Substitutions in a helical minibinder against a NUDIX protein

The binder covered a largely helical surface of a NUDIX domain-containing protein from Ligilactobacillus, where an exposed tryptophan and tyrosine lay among charged side chains. All structures were predicted, and effects on binding were judged from those models, not measured.

Target sequence: MIVKVSALIVYDNKILGVLKKKHQSFWILPGGKVRNNEKLKSALYRELWEELEIVKRNVKSMKYLMDFSTSSQFSKDELLTKLFKVVLYDNNKINPSHEILKYSWIDVNTANQRNDIATGFSDIVIPMVKEKKIL

Starting binder: NKELEEMIEEVQDLIDALKDFLNPIFDILQDLQEIKDKLQDGPNGKSKENKELVEEIQEIEYKLDDISIEVKKVIKKLYKIKDKLEEELAQ

Structure prediction before any mutation:
């Protein structure tokens, strides 16, 4: 069981997606694996700092939303994602860094017409956001 | 060139050490947030004393953010040095 934290960063009916430099086929949510004995929110602050240069003063809120599981096609490992809703004070202070090539604001109303959004994001998070009107 | 390869590895080790140096800062930032939440959500949350403590904690958080920003700048410069060494190795 691999545990990850992911950020649902919301702004203007859109969700922040990122492309990794080494896996540019699909947009994913920002986040990463939780380290041993690491608090979930500490892991998410670390990943947002590392991937997008988002620092604590720019985070207005970070609130747990839900867990969801997906299966790895390669290793058969289950991936448990701890999803947090994140609101920023300044949505223009986002700078891709580390393994991230670029980011984009993905419109939830047109996202289901795309084939370049990773599973989990496309088949769990986006439908949940549209159904529950979480933005 | 073995000497260049060793220098490239040494630069990467420095980058990794700087990233590890910041791990406690992210834990401290989360702990400070929990303390602010308790001060604000408790029975004395609107008192002058608690508001002043929250402001003092925010100042500490800003300084920790500034440290993480400056360390990221150093890491970026080390990556540039590593890239130049890799370019020399490829010649």
């Amino acid at each position: 069981m691999i545990v990850k934290v992911s950020a649902l960063i919301v702004y203007d009916n859109k969700i922040l997606g990122v492309l990794k430099k080494k896996h540019q086929s699909f947009w994913i949510l920002p986040g990463g694996k939780v380290r041993n004995n690491e608090k979930l929110k500490s892991a998410l602050y670390r990943e947002l700092w590392e991937e997008l240069e988002i620092v604590k003063r720019n985070v207005k809120s970070m609130k747990y939303l839900m867990d969801f599981s997906t299966s790895s096609q390669f290793s058969k490992d289950e991936l448990l994602t701890k999803l947090f809703k994140v609101v920023l004070y300044d949505n223009n202070k986002i700078n891709p860094s580390h393994e991230i090539l670029k980011y984009s604001w993905i419109d939830v109303n047109t996202a289901n017409q795309r084939n370049d959004i990773a599973t989990g994001f496309s088949d769990i998070v986006i439908p949940m956001v549209k159904e529950k009107k979480i933005l | 060139n073995k000497e260049l390869e060793e220098m490239i590895e040494e630069v990467q080790d420095l980058i990794d050490a700087l990233k590890d140096f910041l791990n406690p800062i992210f834990d401290i930032l989360q702990d400070l947030q929990e303390i602010k939440d308790k001060l604000q959500d408790g029975p004395n949350g609107k008192s002058k004393e608690n508001k002043e403590l929250v402001e003092e904690i925010q100042e500490i958080e800003y300084k920790l953010d500034d440290i993480s920003i400056e360390v990221k700048k150093v890491i970026k410069k080390l990556y540039k040095i590593k890239d130049k060494l890799e370019e020399e190795l490829a010649q």

The binder's first helix laid Phe26 against target Tyr45, Arg46 and Trp49, while its second presented Asp65 to target Val55, Lys56 and Arg57. Each step modified the incumbent, the best design so far. Residues below are the binder's unless marked as the target's.

Step 1. As a result of methionine in place of Leu22 and aspartate in place of Gln30, predicted affinity rose greatly. Met22 kept leucine's contact with target Trp49. Gln30 had rested on target Lys41, whereas Asp30 formed a salt bridge with target Lys39. Lys19 lost its bridge to target Glu50, but Val71 and Ile75 reached target Trp49, and Tyr79 reached target His98. This broader packing may have helped. Both first-helix substitutions were carried forward.

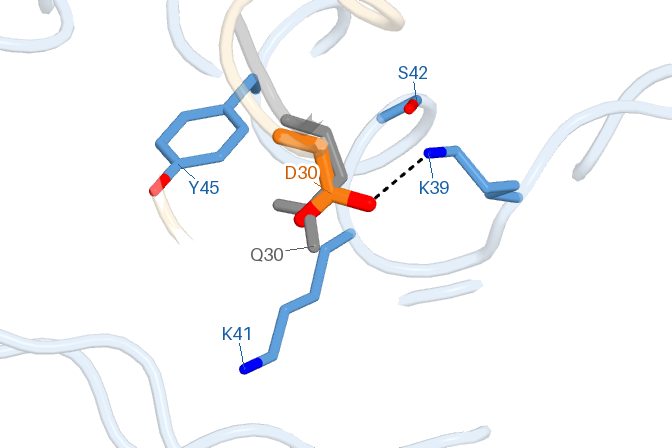
Aspartate in place of Gln30 near target Lys39 and Lys41, with the old side chain gray, the new one orange and target residues blue. Each close-up shows one of several predicted models, with close polar atoms joined by dashes; the text follows the consensus of the predictions, so the two can differ.

Step 2. With tryptophan in place of Met22 and arginine in place of Lys72, the modelled grip was looser than before. Trp22 still touched target Trp49. On the second helix, Arg72 traded a hydrogen bond to the target's Glu50 backbone for a salt bridge with its Glu53. Asp20 and Asn23 both lost target Arg35, perhaps displaced by the bulkier side chains. The incumbent stayed.

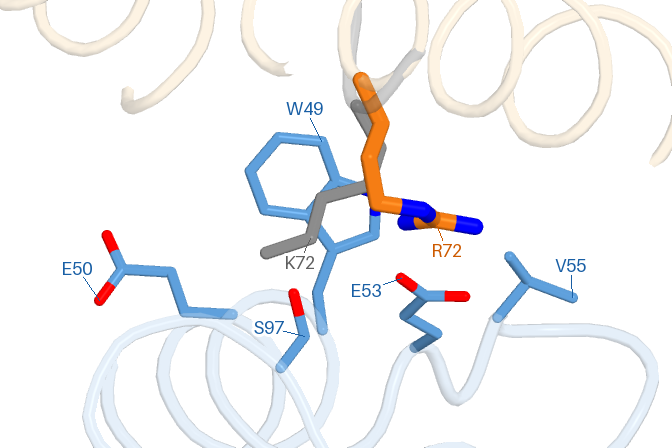
Arginine in place of Lys72 near target Trp49, Glu50 and Glu53.

Step 3. The short version for valine in place of Leu29 and glycine in place of Asp65: likely much worse binding. Val29 kept target Lys56 and added target Tyr45. Asp65 had hydrogen-bonded to the backbone of target Lys56 and Arg57 and paired with that arginine's charge. Glycine, lacking a side chain, could do neither, which plausibly explained the decline.

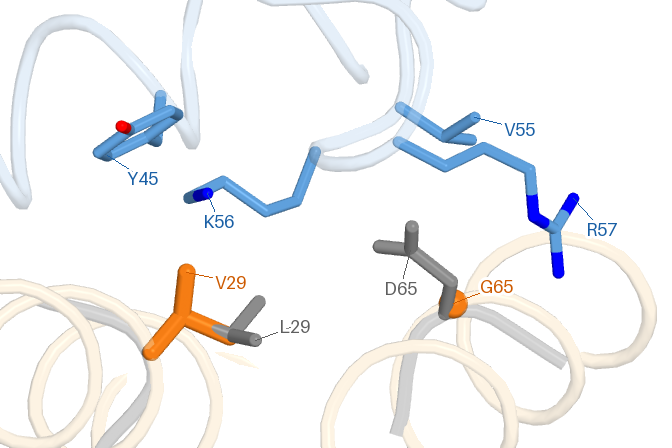
Glycine in place of Asp65 and valine in place of Leu29 near target Tyr45, Lys56 and Arg57.

Step 4. With glutamine in place of Asp30 and asparagine in place of Tyr62, predicted affinity was essentially neither gained nor lost. Gln30 gave up target Lys39 and returned to target Lys41. Asn62 retained a backbone hydrogen bond with target Arg57 but not the ring's packing. Neither lost contact appeared essential, and the incumbent stayed.

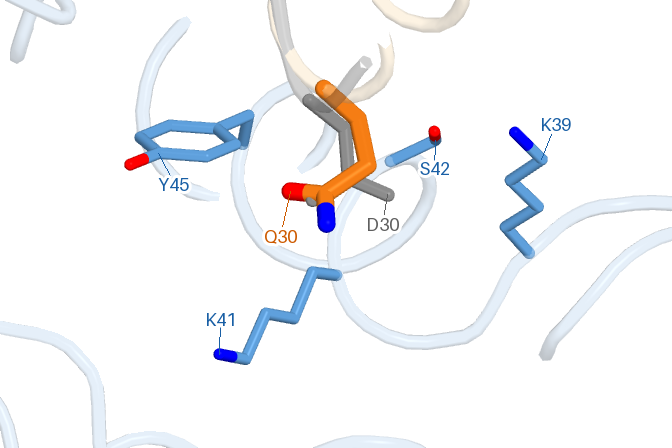
Glutamine in place of Asp30 near target Lys39 and Lys41.

Step 5. Glutamate in place of Asp27 and alanine in place of Glu61 made the computed grip far looser. The longer Glu27 only grazed target Ser42, where aspartate had hydrogen-bonded. Ala61 could not sustain the salt bridge to target Lys56, and Asp30 lost its bridge to target Lys39. Weaker charge pairing on both helices was a possible cause.

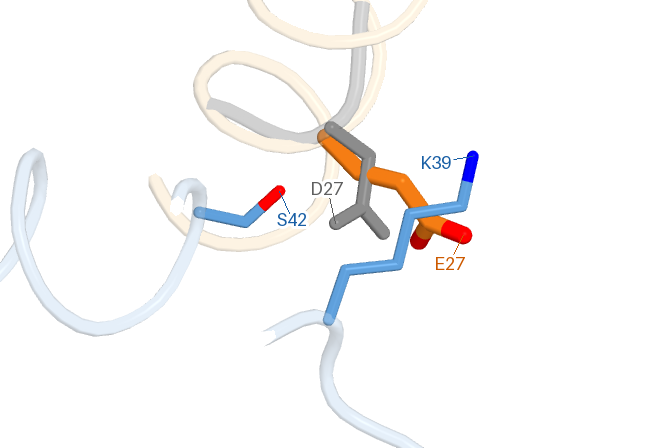
Glutamate in place of Asp27 near target Lys39 and Ser42.

Step 6. The short version for glycine in place of Ser68 and methionine in place of Lys72: likely better binding. Gly68 lost serine's packing against target Trp49 but kept the backbone hydrogen bond. Met72 lay on target Trp49 and Glu53 without lysine's bond to target Glu50. An uncharged, flexible chain may have suited the tryptophan ring, though the substitutions were not separated. This became the incumbent.

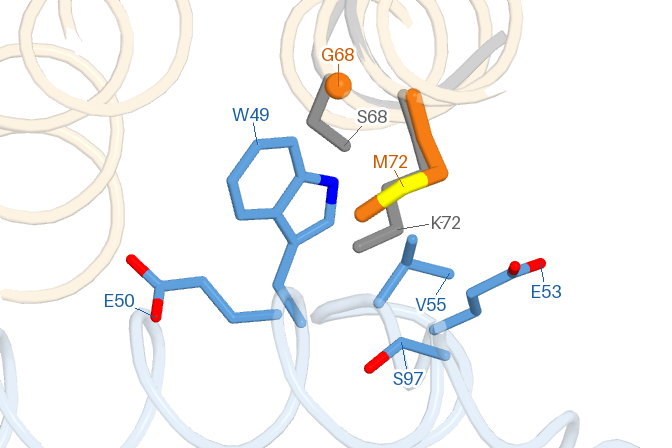
Methionine in place of Lys72 and glycine in place of Ser68 near target Trp49 and Glu53.

Step 7. As a result of valine in place of Phe26 and leucine in place of Ile75, predicted affinity fell sharply. No reliable bound arrangement emerged. Phe26 had spanned target Ser42, Tyr45, Arg46 and Trp49, and Ile75 had touched the same tryptophan. Valine was probably too short to fill the ring's space.

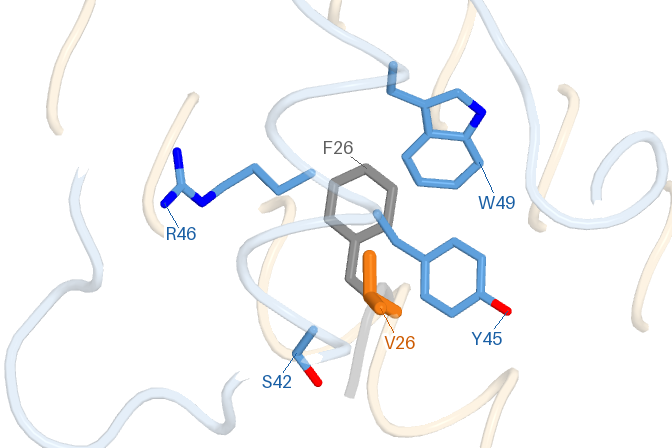
Valine in place of Phe26 near target Tyr45, Arg46 and Trp49.

Step 8. With asparagine in place of Asp30 and glycine in place of Met72, the modelled grip was scarcely tighter or looser than before. Neutral Asn30 lost the salt bridge to target Lys39, and Gly72 only brushed target Trp49. The contacts did not explain this tolerance, which suggested that methionine's packing was dispensable. The incumbent stayed.

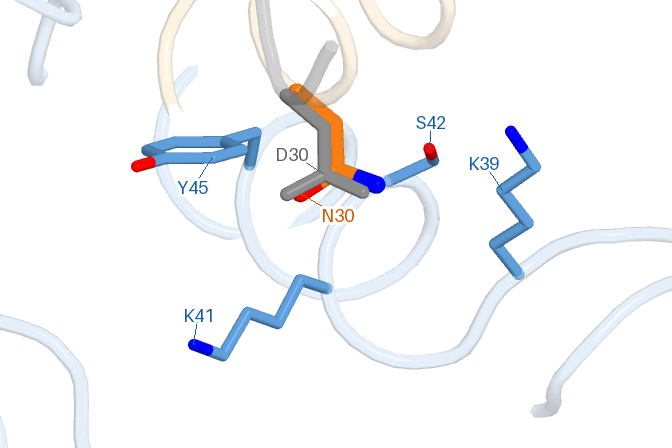
Asparagine in place of Asp30 near target Lys39, Lys41 and Ser42.

Step 9. The short version for arginine in place of Phe26 and glutamate in place of Asp83: likely much worse binding. The model could not place the binder with confidence. Asp83, on the second helix, had hardly reached target His98, so suspicion fell on exchanging a well-packed ring for a positive charge beside target Arg46.

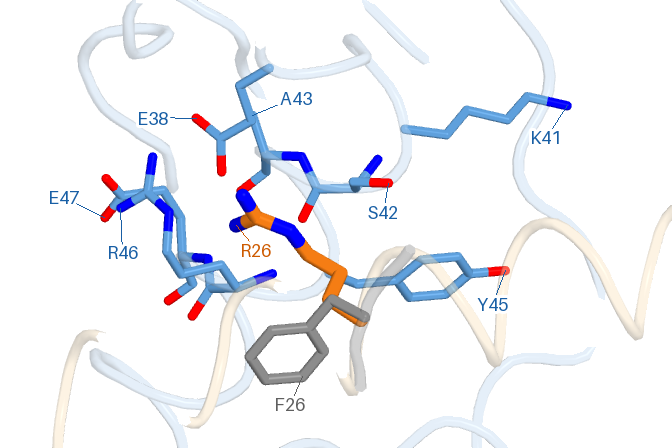
Arginine in place of Phe26, overlaid on the incumbent's pose near target Tyr45 and Arg46.

Step 10. Leucine in place of Gln33 and glutamine in place of Met72 brought a large loss of predicted affinity. Gln72 kept methionine's packing and added a hydrogen bond to the target's Trp49 backbone. Nonpolar Leu33, however, lost glutamine's hydrogen bond and packing with target Lys56, and Glu61 also released that lysine. Its polar partners seemed to matter more than the new bond.

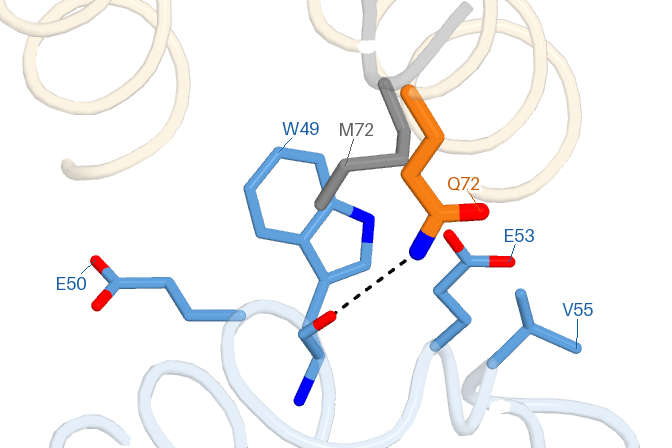
Glutamine in place of Met72 near target Trp49 and Glu53.

Step 11. With asparagine in place of Lys19 and methionine in place of Tyr79, the expected grip was far looser, and the binder's position became uncertain. Lys19 had touched target Glu50 and paired with target Glu99, while Tyr79 had rested on target His98. Losing either the charge or the ring could have been responsible.

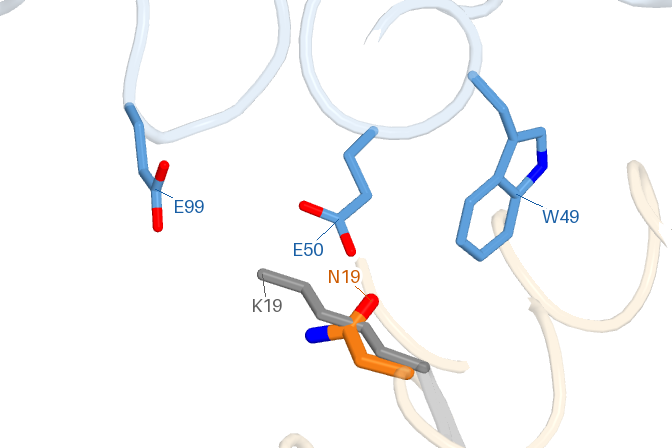
Asparagine in place of Lys19, overlaid on the incumbent's pose near target Glu50 and Glu99.

Step 12. The short version for proline in place of Asp27 and proline in place of Val74: likely better binding. Pro27 replaced a hydrogen bond to target Ser42 with packing, while position 74 stayed clear of the target. Asp30 gained hydrogen bonds to target Ser42 and contact with target Lys41, although Asp20 lost target Arg35. Proline usually strains helices, but a local bend may have seated Asp30 more closely. Both prolines entered the incumbent.

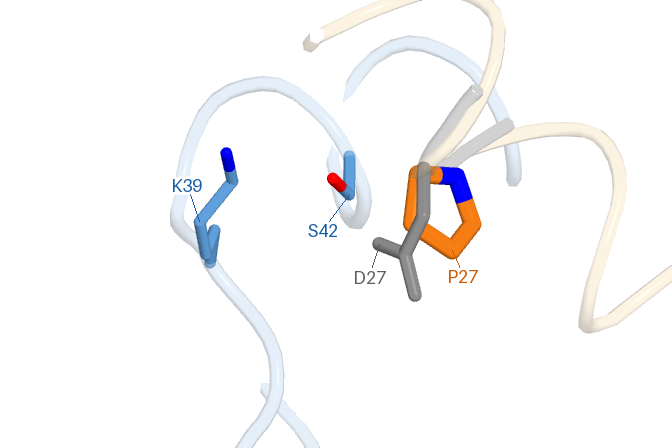
Proline in place of Asp27 near target Lys39 and Ser42.

Step 13. As a result of methionine in place of Phe26 and glutamine in place of Tyr79, computed affinity dropped steeply. Met26 retained target Tyr45, Arg46 and Trp49 but lost target Ser42. Gln79 and Asp83 both let go of target His98, which Lys19 picked up. Flexible chains appeared to be poor replacements for one or both flat rings.

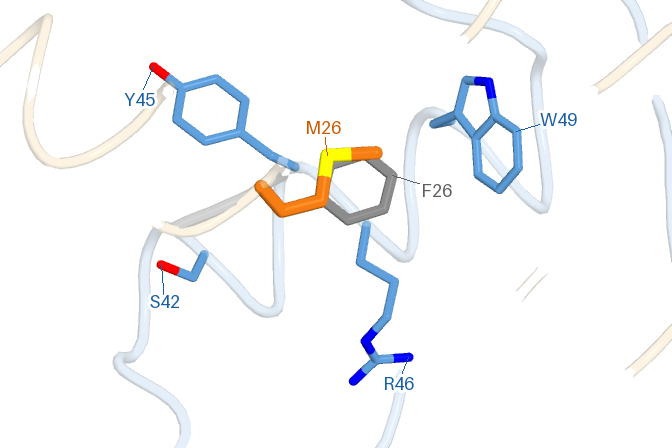
Methionine in place of Phe26 near target Ser42, Tyr45, Arg46 and Trp49.

Step 14. Lysine in place of Phe26 and leucine in place of Tyr79 left the predicted grip much looser. No dependable complex was obtained. The rings that had met target Trp49 and His98 were again both absent, and lysine's charge was probably unwelcome near target Arg46.

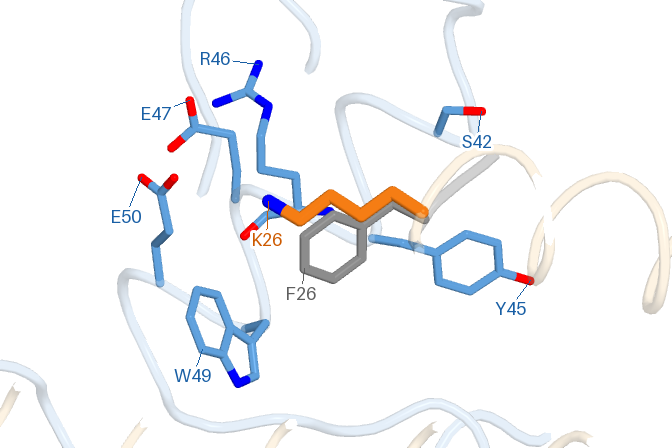
Lysine in place of Phe26, overlaid on the incumbent's pose near target Tyr45, Arg46 and Trp49.

Step 15. The short version for glutamine in place of Asp65 and threonine in place of Tyr79: likely far worse binding. The docking was unresolved. Glutamine lacked the charge that had paired with target Arg57, and threonine lacked the ring that had covered target His98. Either change might have sufficed.

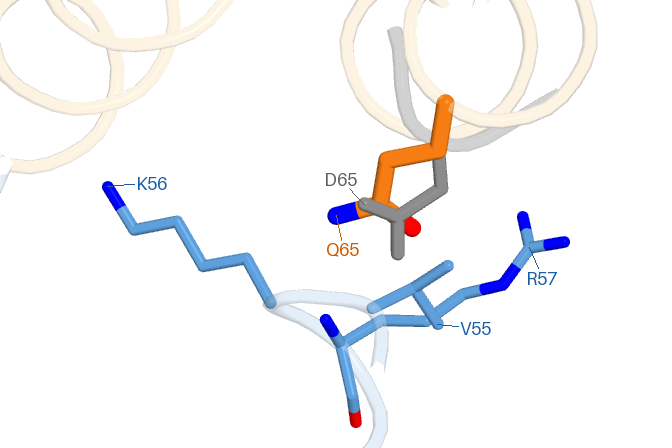
Glutamine in place of Asp65 near target Val55, Lys56 and Arg57.

Step 16. With aspartate in place of Lys36 and serine in place of Asp65, much predicted affinity was lost. Asp36 removed a positive charge near target Lys56 but found no stable partner. Ser65 still hydrogen-bonded to that lysine's backbone, yet lost target Val55 and Arg57. A small hydroxyl apparently could not stand in for the carboxylate.

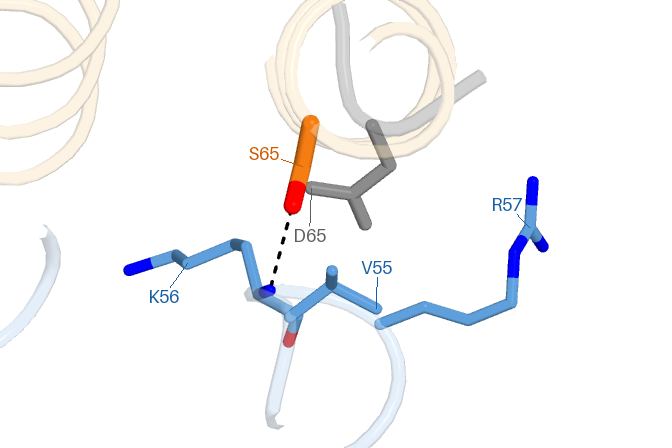
Serine in place of Asp65 near target Val55, Lys56 and Arg57.

Step 17. With leucine in place of Lys19 and glutamate in place of Asp83, the modelled grip was far looser than before. Leu19 settled on target Glu50, which lysine had only skimmed. Glu83 exchanged a hydrogen bond to target His98 for a salt bridge with target Lys21. Gly68 and Val71 lost target Trp49, suggesting that the new contacts came at the expense of central ones.

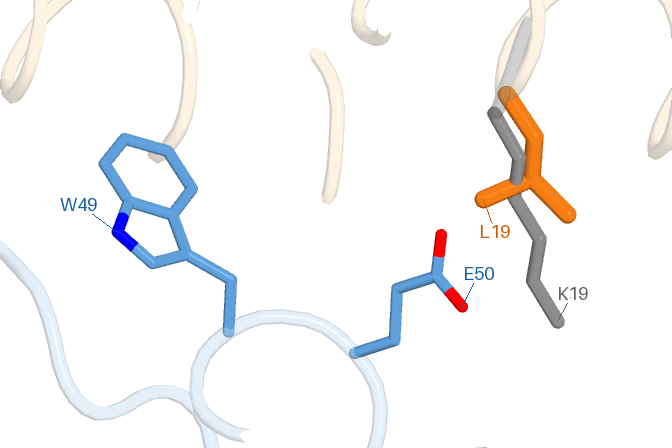
Leucine in place of Lys19 near target Trp49 and Glu50.

Step 18. The short version for tryptophan in place of Asp30 and tryptophan in place of Met72: likely much worse binding. Trp30 lay against target Lys41 and Tyr45 but lost the polar links to target Lys39 and Ser42. Trp72 added contact with target Glu50 and a hydrogen bond to target Glu53. Asn23 and Glu34 lost their polar partners too. Since smaller residues had been tolerated at both positions, crowding was a plausible cause.

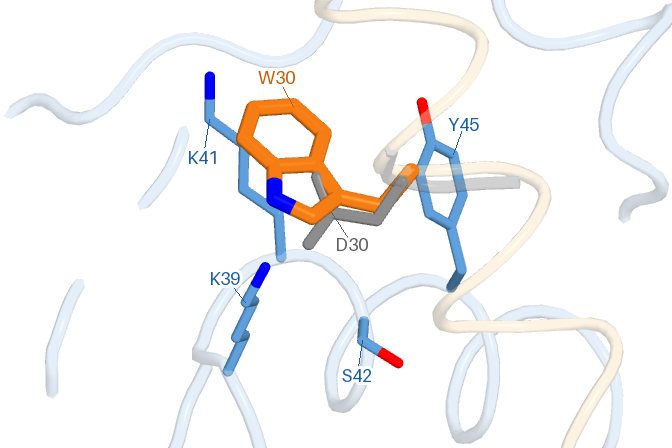
Tryptophan in place of Asp30 near target Lys39, Lys41, Ser42 and Tyr45.

Step 19. As a result of alanine in place of Leu29 and phenylalanine in place of Asp65, predicted affinity fell heavily, with no trustworthy binding mode. Alanine shortened the chain that had rested on target Lys56. Phenylalanine could neither pair with target Arg57 nor accept the backbone hydrogen bonds, and so probably suited this polar site poorly.

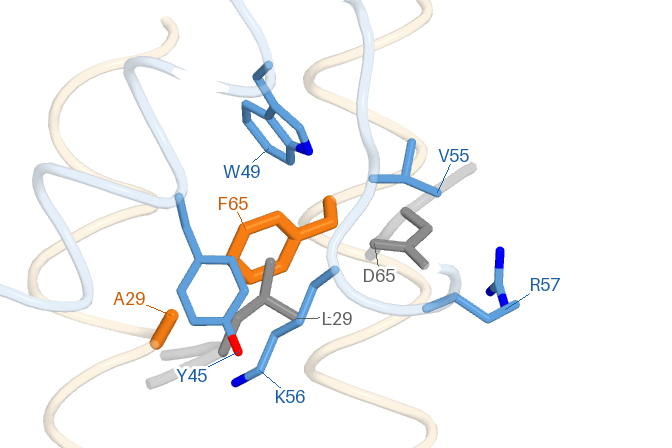
Phenylalanine in place of Asp65 and alanine in place of Leu29 near target Val55, Lys56 and Arg57.

The best design came from step 12 and carried Met22, Pro27, Asp30, Gly68, Met72 and Pro74. Its interface was confidently modelled, and it was predicted to bind far better than the start.

Final binder: NKELEEMIEEVQDLIDALKDFMNPIFPILDDLQEIKDKLQDGPNGKSKENKELVEEIQEIEYKLDDIGIEVMKPIKKLYKIKDKLEEELAQ

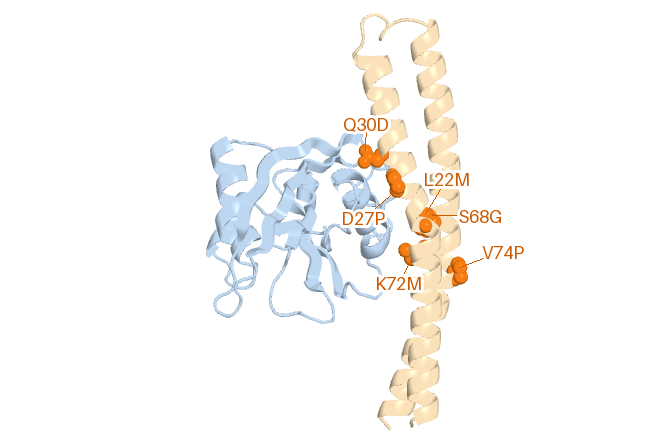
The final complex, with the target pale blue, the binder pale orange and side chains that differ from the start as orange spheres.

Because substitutions came in pairs, individual roles remained inferences. The predictions favored an aromatic Phe26 against target Tyr45, Arg46 and Trp49, with nonpolar Met22, Val71 and Ile75 around that tryptophan and the Tyr79 ring on target His98. They favored a short acid, Asp65, at the backbone of target Lys56 and Arg57, supported by Gln33 and Glu61 on the lysine. Every variant replacing Phe26, Asp65 or Tyr79 fared far worse.

Positions 30 and 72 were more permissive: aspartate and methionine served in the best design, but neither seemed indispensable. The predictions argued against large rings at those two positions, positive charge at position 26, and stripping polar partners from target Lys56 and Arg57.